# Side-chain swaps in a nanobody designed against an Akkermansia PTS EIIA protein

A histidine on a β-strand marks this site, with arginines close by and a helical surface of leucine, methionine and tyrosine alongside. It belongs to the target, a PTS EIIA type-2 domain-containing protein from Akkermansia, and the binder is a nanobody (VHH). All structures and binding outcomes described here come from computation, and none has been measured.

Target sequence: MENQKPSEDPVADNLQIHVRTFQPSTTQAQALETLTDSMAEVLDDRQLRHIKNAVLLREETQTTYLDHGLAVPHGRTSALDSMQVTVGISPEGVLWPDDSRNAHLIVMLGVPAAMVTGYLTTMQKLLRWHKNAPLGPNGEWTGDEASLLASLQQALQ

Starting nanobody: QLQLVESGGGLVQAGGSLRLSCTASGFGYQAGWFRQGPGKEREFVASISSSGTSTYYADSVKGRFTISRDNAKNTLYLQMNSLKSEDTAVYYCATGPGDSTLSYQAIFYDYWGKGTRVTVSS

Folding the sequences together gives this model.
């Protein structure tokens, strides 16, 4: 009989989602920095340094721009104990340079290195949510921060 | 840091065959091949489960390409037969956590090689 694994369930850790709206002309680098800095409410300085590096390295390896204005920057590190989710709305779009496309919705995931099932489940729920989300023609969110937060909280539970 | 190194690319005539290899310091996850042709976006070619028991192929390569792995050697292979000019691309080896339902999307592959060029001449 298999022993129960350590918790990988993001719901069991009361997944907190922080949403913010970027100013016009925000660059990709500024967006990634702002979203990782938002994790400071729950992470110490060491954990923040590790997740910032992991996100930047992951983006350099292969773009995290997906489609229809969605980017999912993420990083895996053993410095994290639970998954972190921070989200940016950009009405004007943040240019993803390697893709020559604007991201209007940027969902960042900080992932504990040992978490596989919880990460995959969250990504699948996010992609299913995005496919059905009430987006504008370029993938921009049509509501406000509160409505996005509510929609994502329900989808990622 | 996990490093992946592709080899086996080169110039080959249409209708010919070529075998690509990818070595890594570890292949504990699913693995796959992607390619990027001239002026095109990177696209999925084939993937294989961590155990090697499940394989998936893009429609454009089904029946012509075969993915395999040797876990004892930490090596991934792509056998390419009946090559066409549209197969000309840089081929990338990739690996990451996931399973068969997520195997075709590049976002789920967190580790990538630098690629090997395949040119198919008519």
């Amino acid at each position: 009989m298999e022993n129960q694994k350590p918790s990988e369930d993001p719901v069991a850790d009361n997944l907190q989602i922080h949403v913010r709206t970027f100013q016009p002309s925000t660059t990709q680098a500024q967006a990634l920095e702002t979203l990782t800095d938002s994790m400071a409410e729950v992470l110490d300085d060491r954990q923040l340094r590790h997740i910032k590096n992991a996100v930047l390295l992951r983006e350099e390896t292969q773009t995290t721009y997906l489609d229809h204005g969605l980017a999912v920057p993420h990083g895996r590190t053993s410095a994290l104990d639970s998954m972190q989710v921070t989200v940016g709305i950009s009405p004007e779009g943040v240019l993803w340079p390697d893709d020559s496309r604007n991201a209007h919705l940027i969902v960042m995931l900080g992932v504990p290195a040992a978490m596989v099932t919880g990460y995959l489940t969250t990504m699948q729920k996010l992609l299913r949510w995005h496919k059905n989300a009430p987006l504008g023609p370029n993938g921009e969110w049509t509501g406000d921060e509160a409505s996005l937060l509510a929609s994502l909280q329900q989808a990622l539970q | 840091q996990l490093q992946l190194v592709e080899s086996g690319g080169g110039l080959v005539q249409a209708g010919g065959s070529l075998r690509l290899s990818c070595t890594a310091s570890g292949f504990g996850y699913q693995a796959g091949w992607f390619r990027q042709g001239p002026g095109k976006e990177r696209e999925f070619v084939a993937s294989i489960s961590s155990s090697g028991t499940s394989t998936y192929y893009a429609d454009s390569v089904k029946g012509r390409f075969t993915i395999s792995r040797d876990n004892a050697k930490n090596t991934l292979y792509l056998q390419m037969n009946s090559l066409k000019s549209e197969d000309t691309a840089v081929y990338y080896c990739a690996t990451g956590p996931g399973d068969s339902t997520l195997s075709y999307q590049a976002i789920f592959y967190d580790y990538w090689g630098k690629g090997t060029r395949v040119t198919v001449s008519s």

Numbering is sequential along each chain and follows no antibody scheme. In the starting model, most contacts come from the binder's CDR3 loop. Its Pro97, Leu102, Ile107 and Phe108 lie against largely nonpolar surface, and its Asp110 meets target Arg58 and His74. In the binder's framework, Glu41 pairs with target Arg101, while Arg42 and Trp112 rest on target Gln62. Each trial alters the template, meaning the best design up to that point.

## 1. Pro97→Ser/Asp99→Thr

Per the model, binding after Pro97→Ser/Asp99→Thr moves sharply downward relative to the template. Binder Pro97 rests on target Val116 and Tyr119, whereas Asp99 only grazes target Leu120. The variant has no reliable pose. Losing proline's rigid, nonpolar ring is a plausible cause, but the swaps are not separated, and neither is kept.

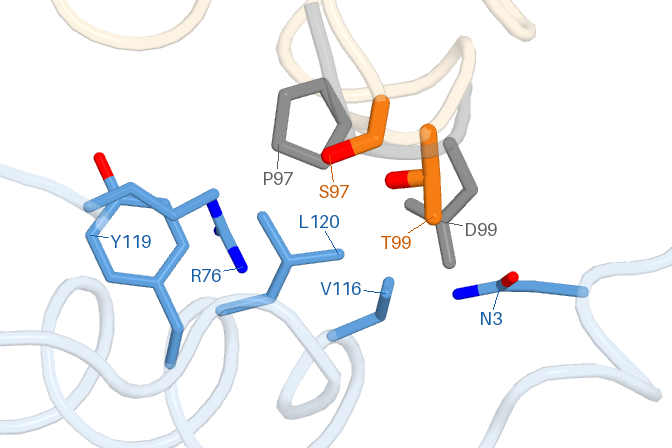
Pro97→Ser/Asp99→Thr, with old side chains in gray, new ones in orange and target residues, including Arg76, Val116, Tyr119 and Leu120, in blue. These views use one predicted model apiece and draw its polar contacts as dashes; the text counts only contacts that most of the models share.

## 2. Ser100→Thr

Adding Ser100→Thr to the binder should make binding tighter. The serine has no consistent partner, while the threonine hydrogen-bonds to target Gln124. Binder Pro97 also gains contact with target Arg76, and Phe108 with target Gln124, although Leu102 leaves target Leu120 and Ile107 loses its backbone hydrogen bond to target Arg58. Threonine keeps the hydroxyl and adds a methyl branch, which may steady the loop. The swap enters the template.

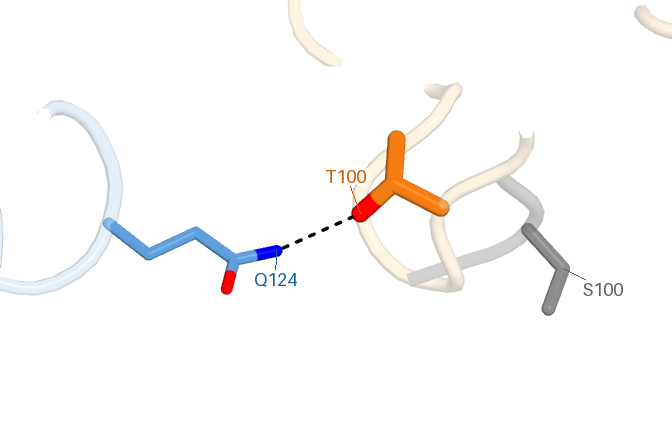
Ser100→Thr beside target Gln124.

## 3. Tyr109→Glu/Asp110→Trp

With Tyr109→Glu/Asp110→Trp present, the binder's hold on the target is predicted to loosen greatly. In the template, Tyr109 makes a backbone hydrogen bond to target Arg58. Binder Asp110 forms a salt bridge with that arginine and hydrogen-bonds to target His74 and Tyr119. The variant cannot be placed with confidence. A bulky, neutral indole probably suits this polar cluster poorly, though the glutamate may share the blame. The template stands.

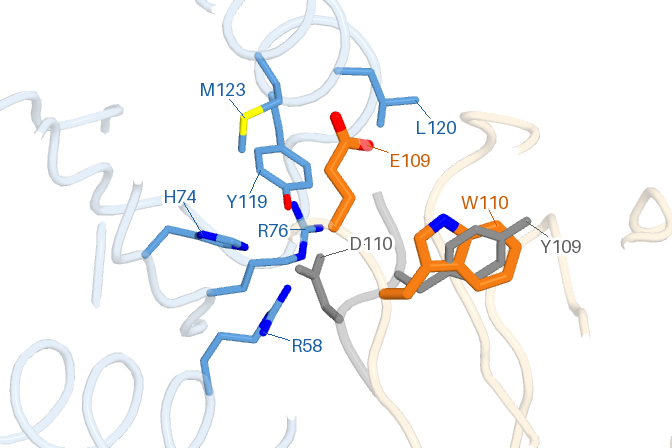
Tyr109→Glu/Asp110→Trp laid onto the earlier design's pose, near target Arg58, His74, Arg76 and Tyr119.

## 4. Leu102→Glu

The computed binding outcome for Leu102→Glu, compared with the template, is a large loss. The leucine lies against target Gln124, and the glutamate variant yields no dependable pose. Replacing a nonpolar contact with a charge appears costly in this template, but there are no new contacts to show why. Leucine stays.

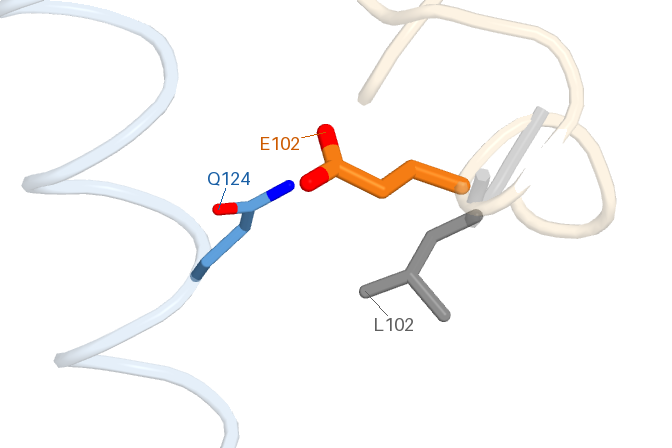
Leu102→Glu superimposed on the earlier design's pose, next to target Gln124.

## 5. Gln105→Ile

Modelled binding after Gln105→Ile moves sharply upward. The glutamine only skims target Leu127, whereas the isoleucine settles against it. A branched hydrocarbon probably covers this helical leucine better than a polar amide does, extending the nonpolar part of the interface. Ile105 joins Thr100 in the template.

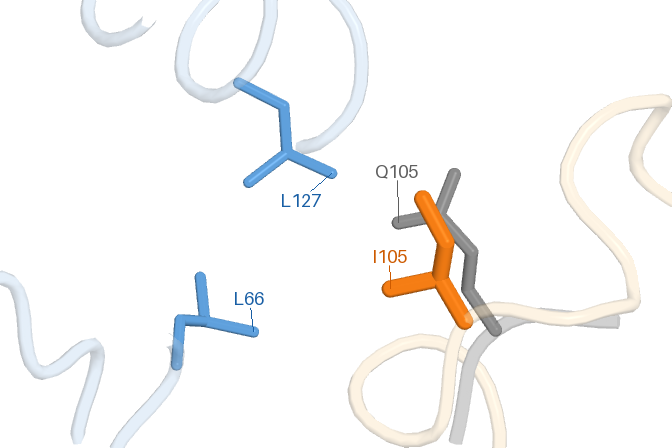
Gln105→Ile with target Leu66 and Leu127.

## 6. Thr100→Gly/Phe108→Tyr

Introducing Thr100→Gly/Phe108→Tyr is expected to make binding much weaker. In the current template Thr100 rests on target Leu120, a contact that glycine does not keep. Like Phe108, the tyrosine touches target Leu120, Met123 and Leu127, but it misses Gln124. Binder Pro97, Ile105 and Asp110 lose their packing against target Arg76, Leu127 and Tyr119, respectively, while Ile107 regains its backbone bond to target Arg58.

A more flexible loop, a hydroxyl pressed toward nonpolar surface, or both could be responsible. Neither swap is retained.

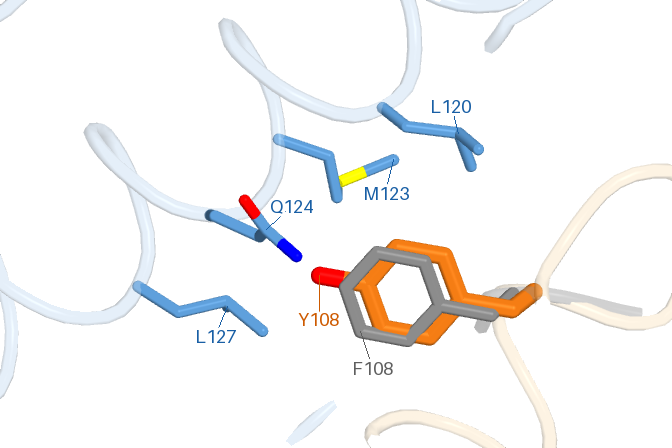
Phe108→Tyr among target Leu120, Met123, Gln124 and Leu127.

## 7. Phe108→Leu

With Phe108→Leu in place, the binder's predicted hold loosens. The phenyl ring spans target Leu120, Met123, Gln124 and Leu127, but leucine reaches only Met123. Binder Ile107 picks up target Val72 and a backbone bond to Arg58, while binder Asp110 no longer lies against target Tyr119. Nonpolar character alone seems insufficient here, as the smaller side chain leaves much of the helix face uncovered. Phenylalanine remains.

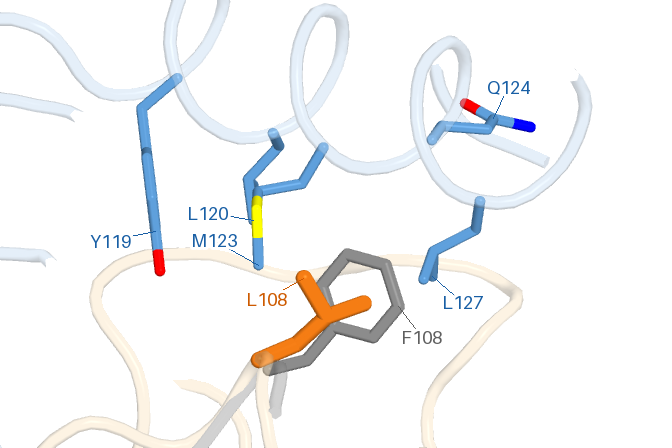
Phe108→Leu facing target Tyr119, Leu120, Met123, Gln124 and Leu127.

## 8. Pro97→Asp

Against the template, the predicted result for Pro97→Asp is a heavy loss. Proline contacts target Arg76, Val116 and Tyr119. Aspartate keeps Val116 and forms a salt bridge with Arg76, but gives up Tyr119, and binder Ile105 comes away from target Leu127. The new charge pair apparently cannot make up for proline's packing and its restraint on the backbone. The swap is dropped.

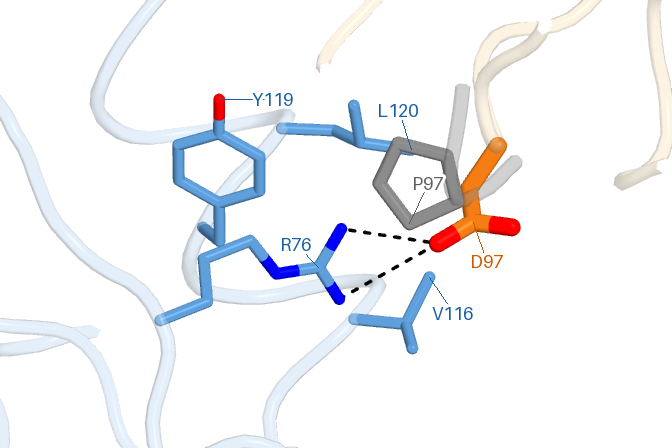
Pro97→Asp with target Arg76, Val116, Tyr119 and Leu120.

## 9. Asp110→Arg

In the model, binding falls steeply after Asp110→Arg. The aspartate ties together target Arg58, His74 and Tyr119, and the variant finds no convincing pose. Arginine would bring a longer, positive side chain up to target Arg58, so repulsion and crowding are likely explanations. The template keeps Asp110.

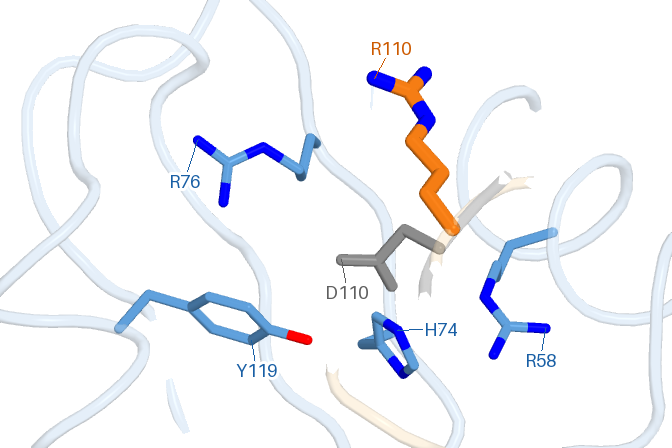
Asp110→Arg near target Arg58, His74, Arg76 and Tyr119.

## 10. Gly98→Ala/Ile107→Leu

Adding Gly98→Ala/Ile107→Leu is expected to weaken binding. Binder position 98 brushes target Val116 and Leu120 with either residue. At 107, leucine retains target Thr64 and Met123 but trades Leu66 and His74 for Val72. Binder Pro97 also loses its packing against target Arg76, as does Asp110 against target Tyr119. The shift suggests that side-chain branching matters at 107, although alanine could also be straining the loop. Both swaps are set aside.

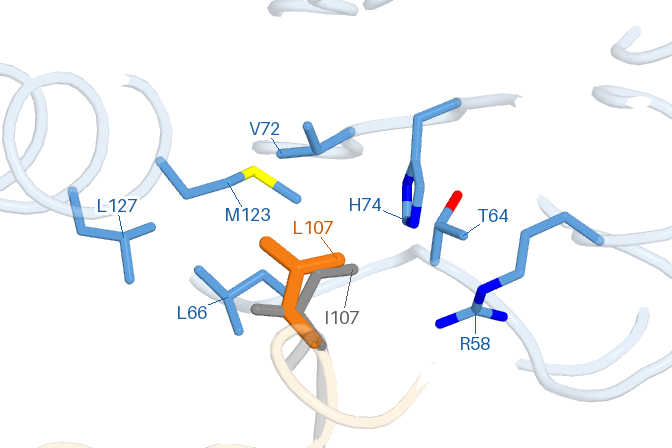
Ile107→Leu amid target Thr64, Leu66, Val72, His74 and Met123.

## 11. Ile107→Gln

Once Ile107→Gln is present, the modelled hold loosens drastically. Isoleucine nestles among target Thr64, Leu66, His74 and Met123, whereas the placement of the glutamine variant is uncertain. Burying an amide in these mostly nonpolar surroundings probably costs more than changing one hydrocarbon shape for another. Isoleucine is retained.

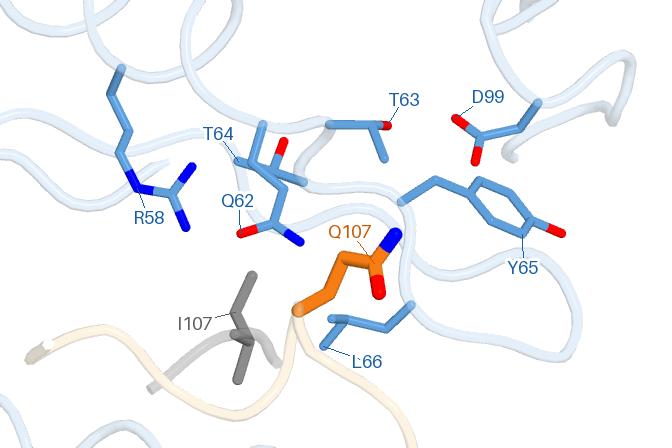
Ile107→Gln with target residues including Arg58, Gln62, Thr64 and Leu66.

## 12. Gly28→Met/Leu102→Glu

The computed outcome for Gly28→Met/Leu102→Glu, set against the template, is a gain. Binder position 28 has no lasting target contact before or after. Glu102 lies against target Gln124 as leucine does, and adds a hydrogen bond to it and a salt bridge with target Arg128.

These contacts look favorable, yet the same glutamate fares badly in trial 4, where both Ile105 and Met28 are absent. Ile105 may position the loop so that the charge finds a partner, or Met28 may act indirectly. Neither swap can be credited alone, and both are carried forward.

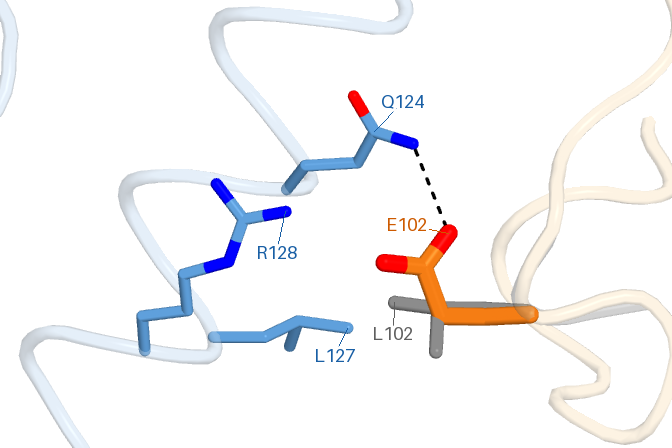
Leu102→Glu alongside target Gln124, Leu127 and Arg128.

## 13. Thr100→Ser/Asp110→Asn

Predicted binding after Thr100→Ser/Asp110→Asn drops far below that of the template. Serine removes a methyl from the residue resting on target Leu120, and asparagine removes the charge that pairs with target Arg58. No trustworthy pose emerges. A need for negative charge would fit every variant at binder position 110, but trial 2 also favors threonine over serine at 100, so both swaps may contribute. Neither is adopted.

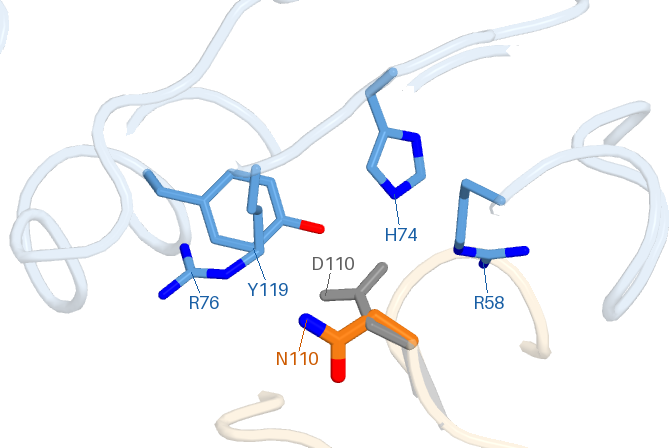
Asp110→Asn laid onto the earlier design's pose, with target Arg58, His74, Arg76 and Tyr119.

## 14. Thr101→Ser

Adding Thr101→Ser should leave predicted binding about the same. Either residue makes only glancing contact with target Gln124, so the methyl group seems to do little at this position. The template is unchanged.

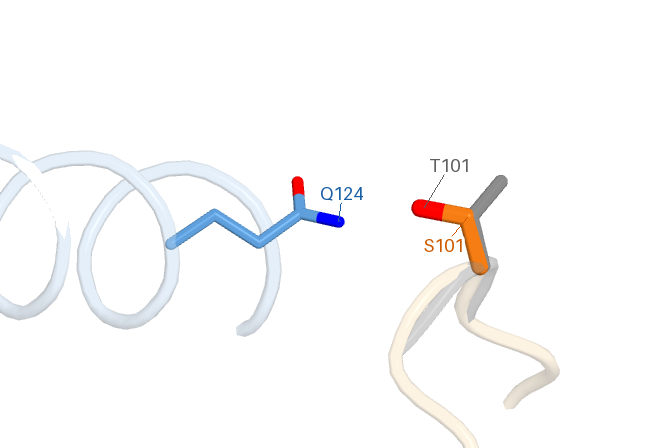
Thr101→Ser next to target Gln124.

## 15. Ile105→Tyr

Provided Ile105→Tyr is present, the binder's hold is expected to loosen. Tyrosine still touches target Leu127 and adds a hydrogen bond to target Lys131, but binder Glu102 loses both its hydrogen bond and its packing with target Gln124. The larger ring may disturb its neighbors more than the new bond repays. Isoleucine stays.

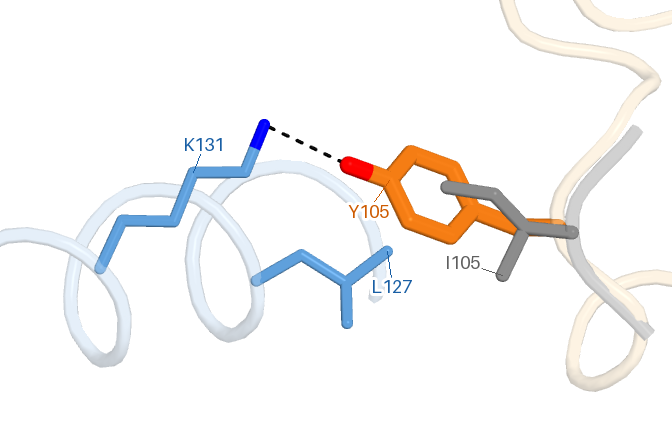
Ile105→Tyr with target Leu127 and Lys131.

## The final design and what the target favors

The best design overall is that of trial 12. It carries Gly28→Met/Ser100→Thr/Leu102→Glu/Gln105→Ile and is predicted to bind far better than the start, with a confidently modelled interface.

Final nanobody: QLQLVESGGGLVQAGGSLRLSCTASGFMYQAGWFRQGPGKEREFVASISSSGTSTYYADSVKGRFTISRDNAKNTLYLQMNSLKSEDTAVYYCATGPGDTTESYIAIFYDYWGKGTRVTVSS

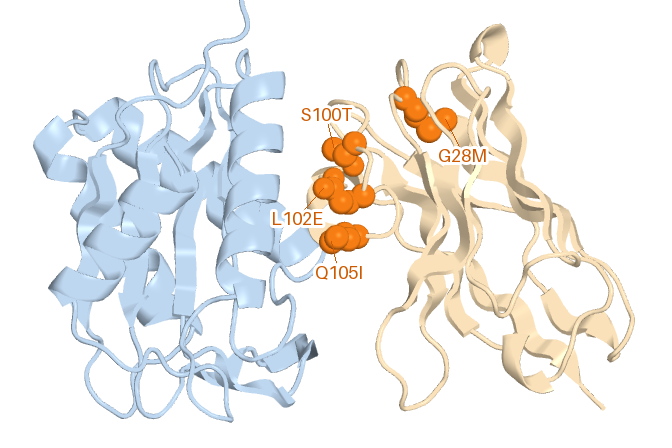
The whole final complex, with the target in pale blue, the binder in pale orange and side chains that differ from the start as orange spheres.

The predictions favor a binder that places a short, acidic Asp110 against target Arg58, His74 and Tyr119, supported by well-fitted nonpolar side chains. These are a rigid Pro97 on target Val116 and Tyr119, a branched Ile107 among target Thr64, Leu66, His74 and Met123, a broad Phe108 across the target helix from Leu120 to Leu127, and a compact Ile105 on target Leu127. Threonine is preferred at binder position 100, while Glu102 is favored only as tested together with Ile105 and Met28. The framework contacts of Glu41, Arg42 and Trp112 remain untested.

The same predictions argue against removing or reversing the charge at binder position 110, placing polar side chains at 97, 105 or 107, and replacing the ring at 108 with leucine. They also caution against gaining a salt bridge or hydrogen bond at the expense of existing packing.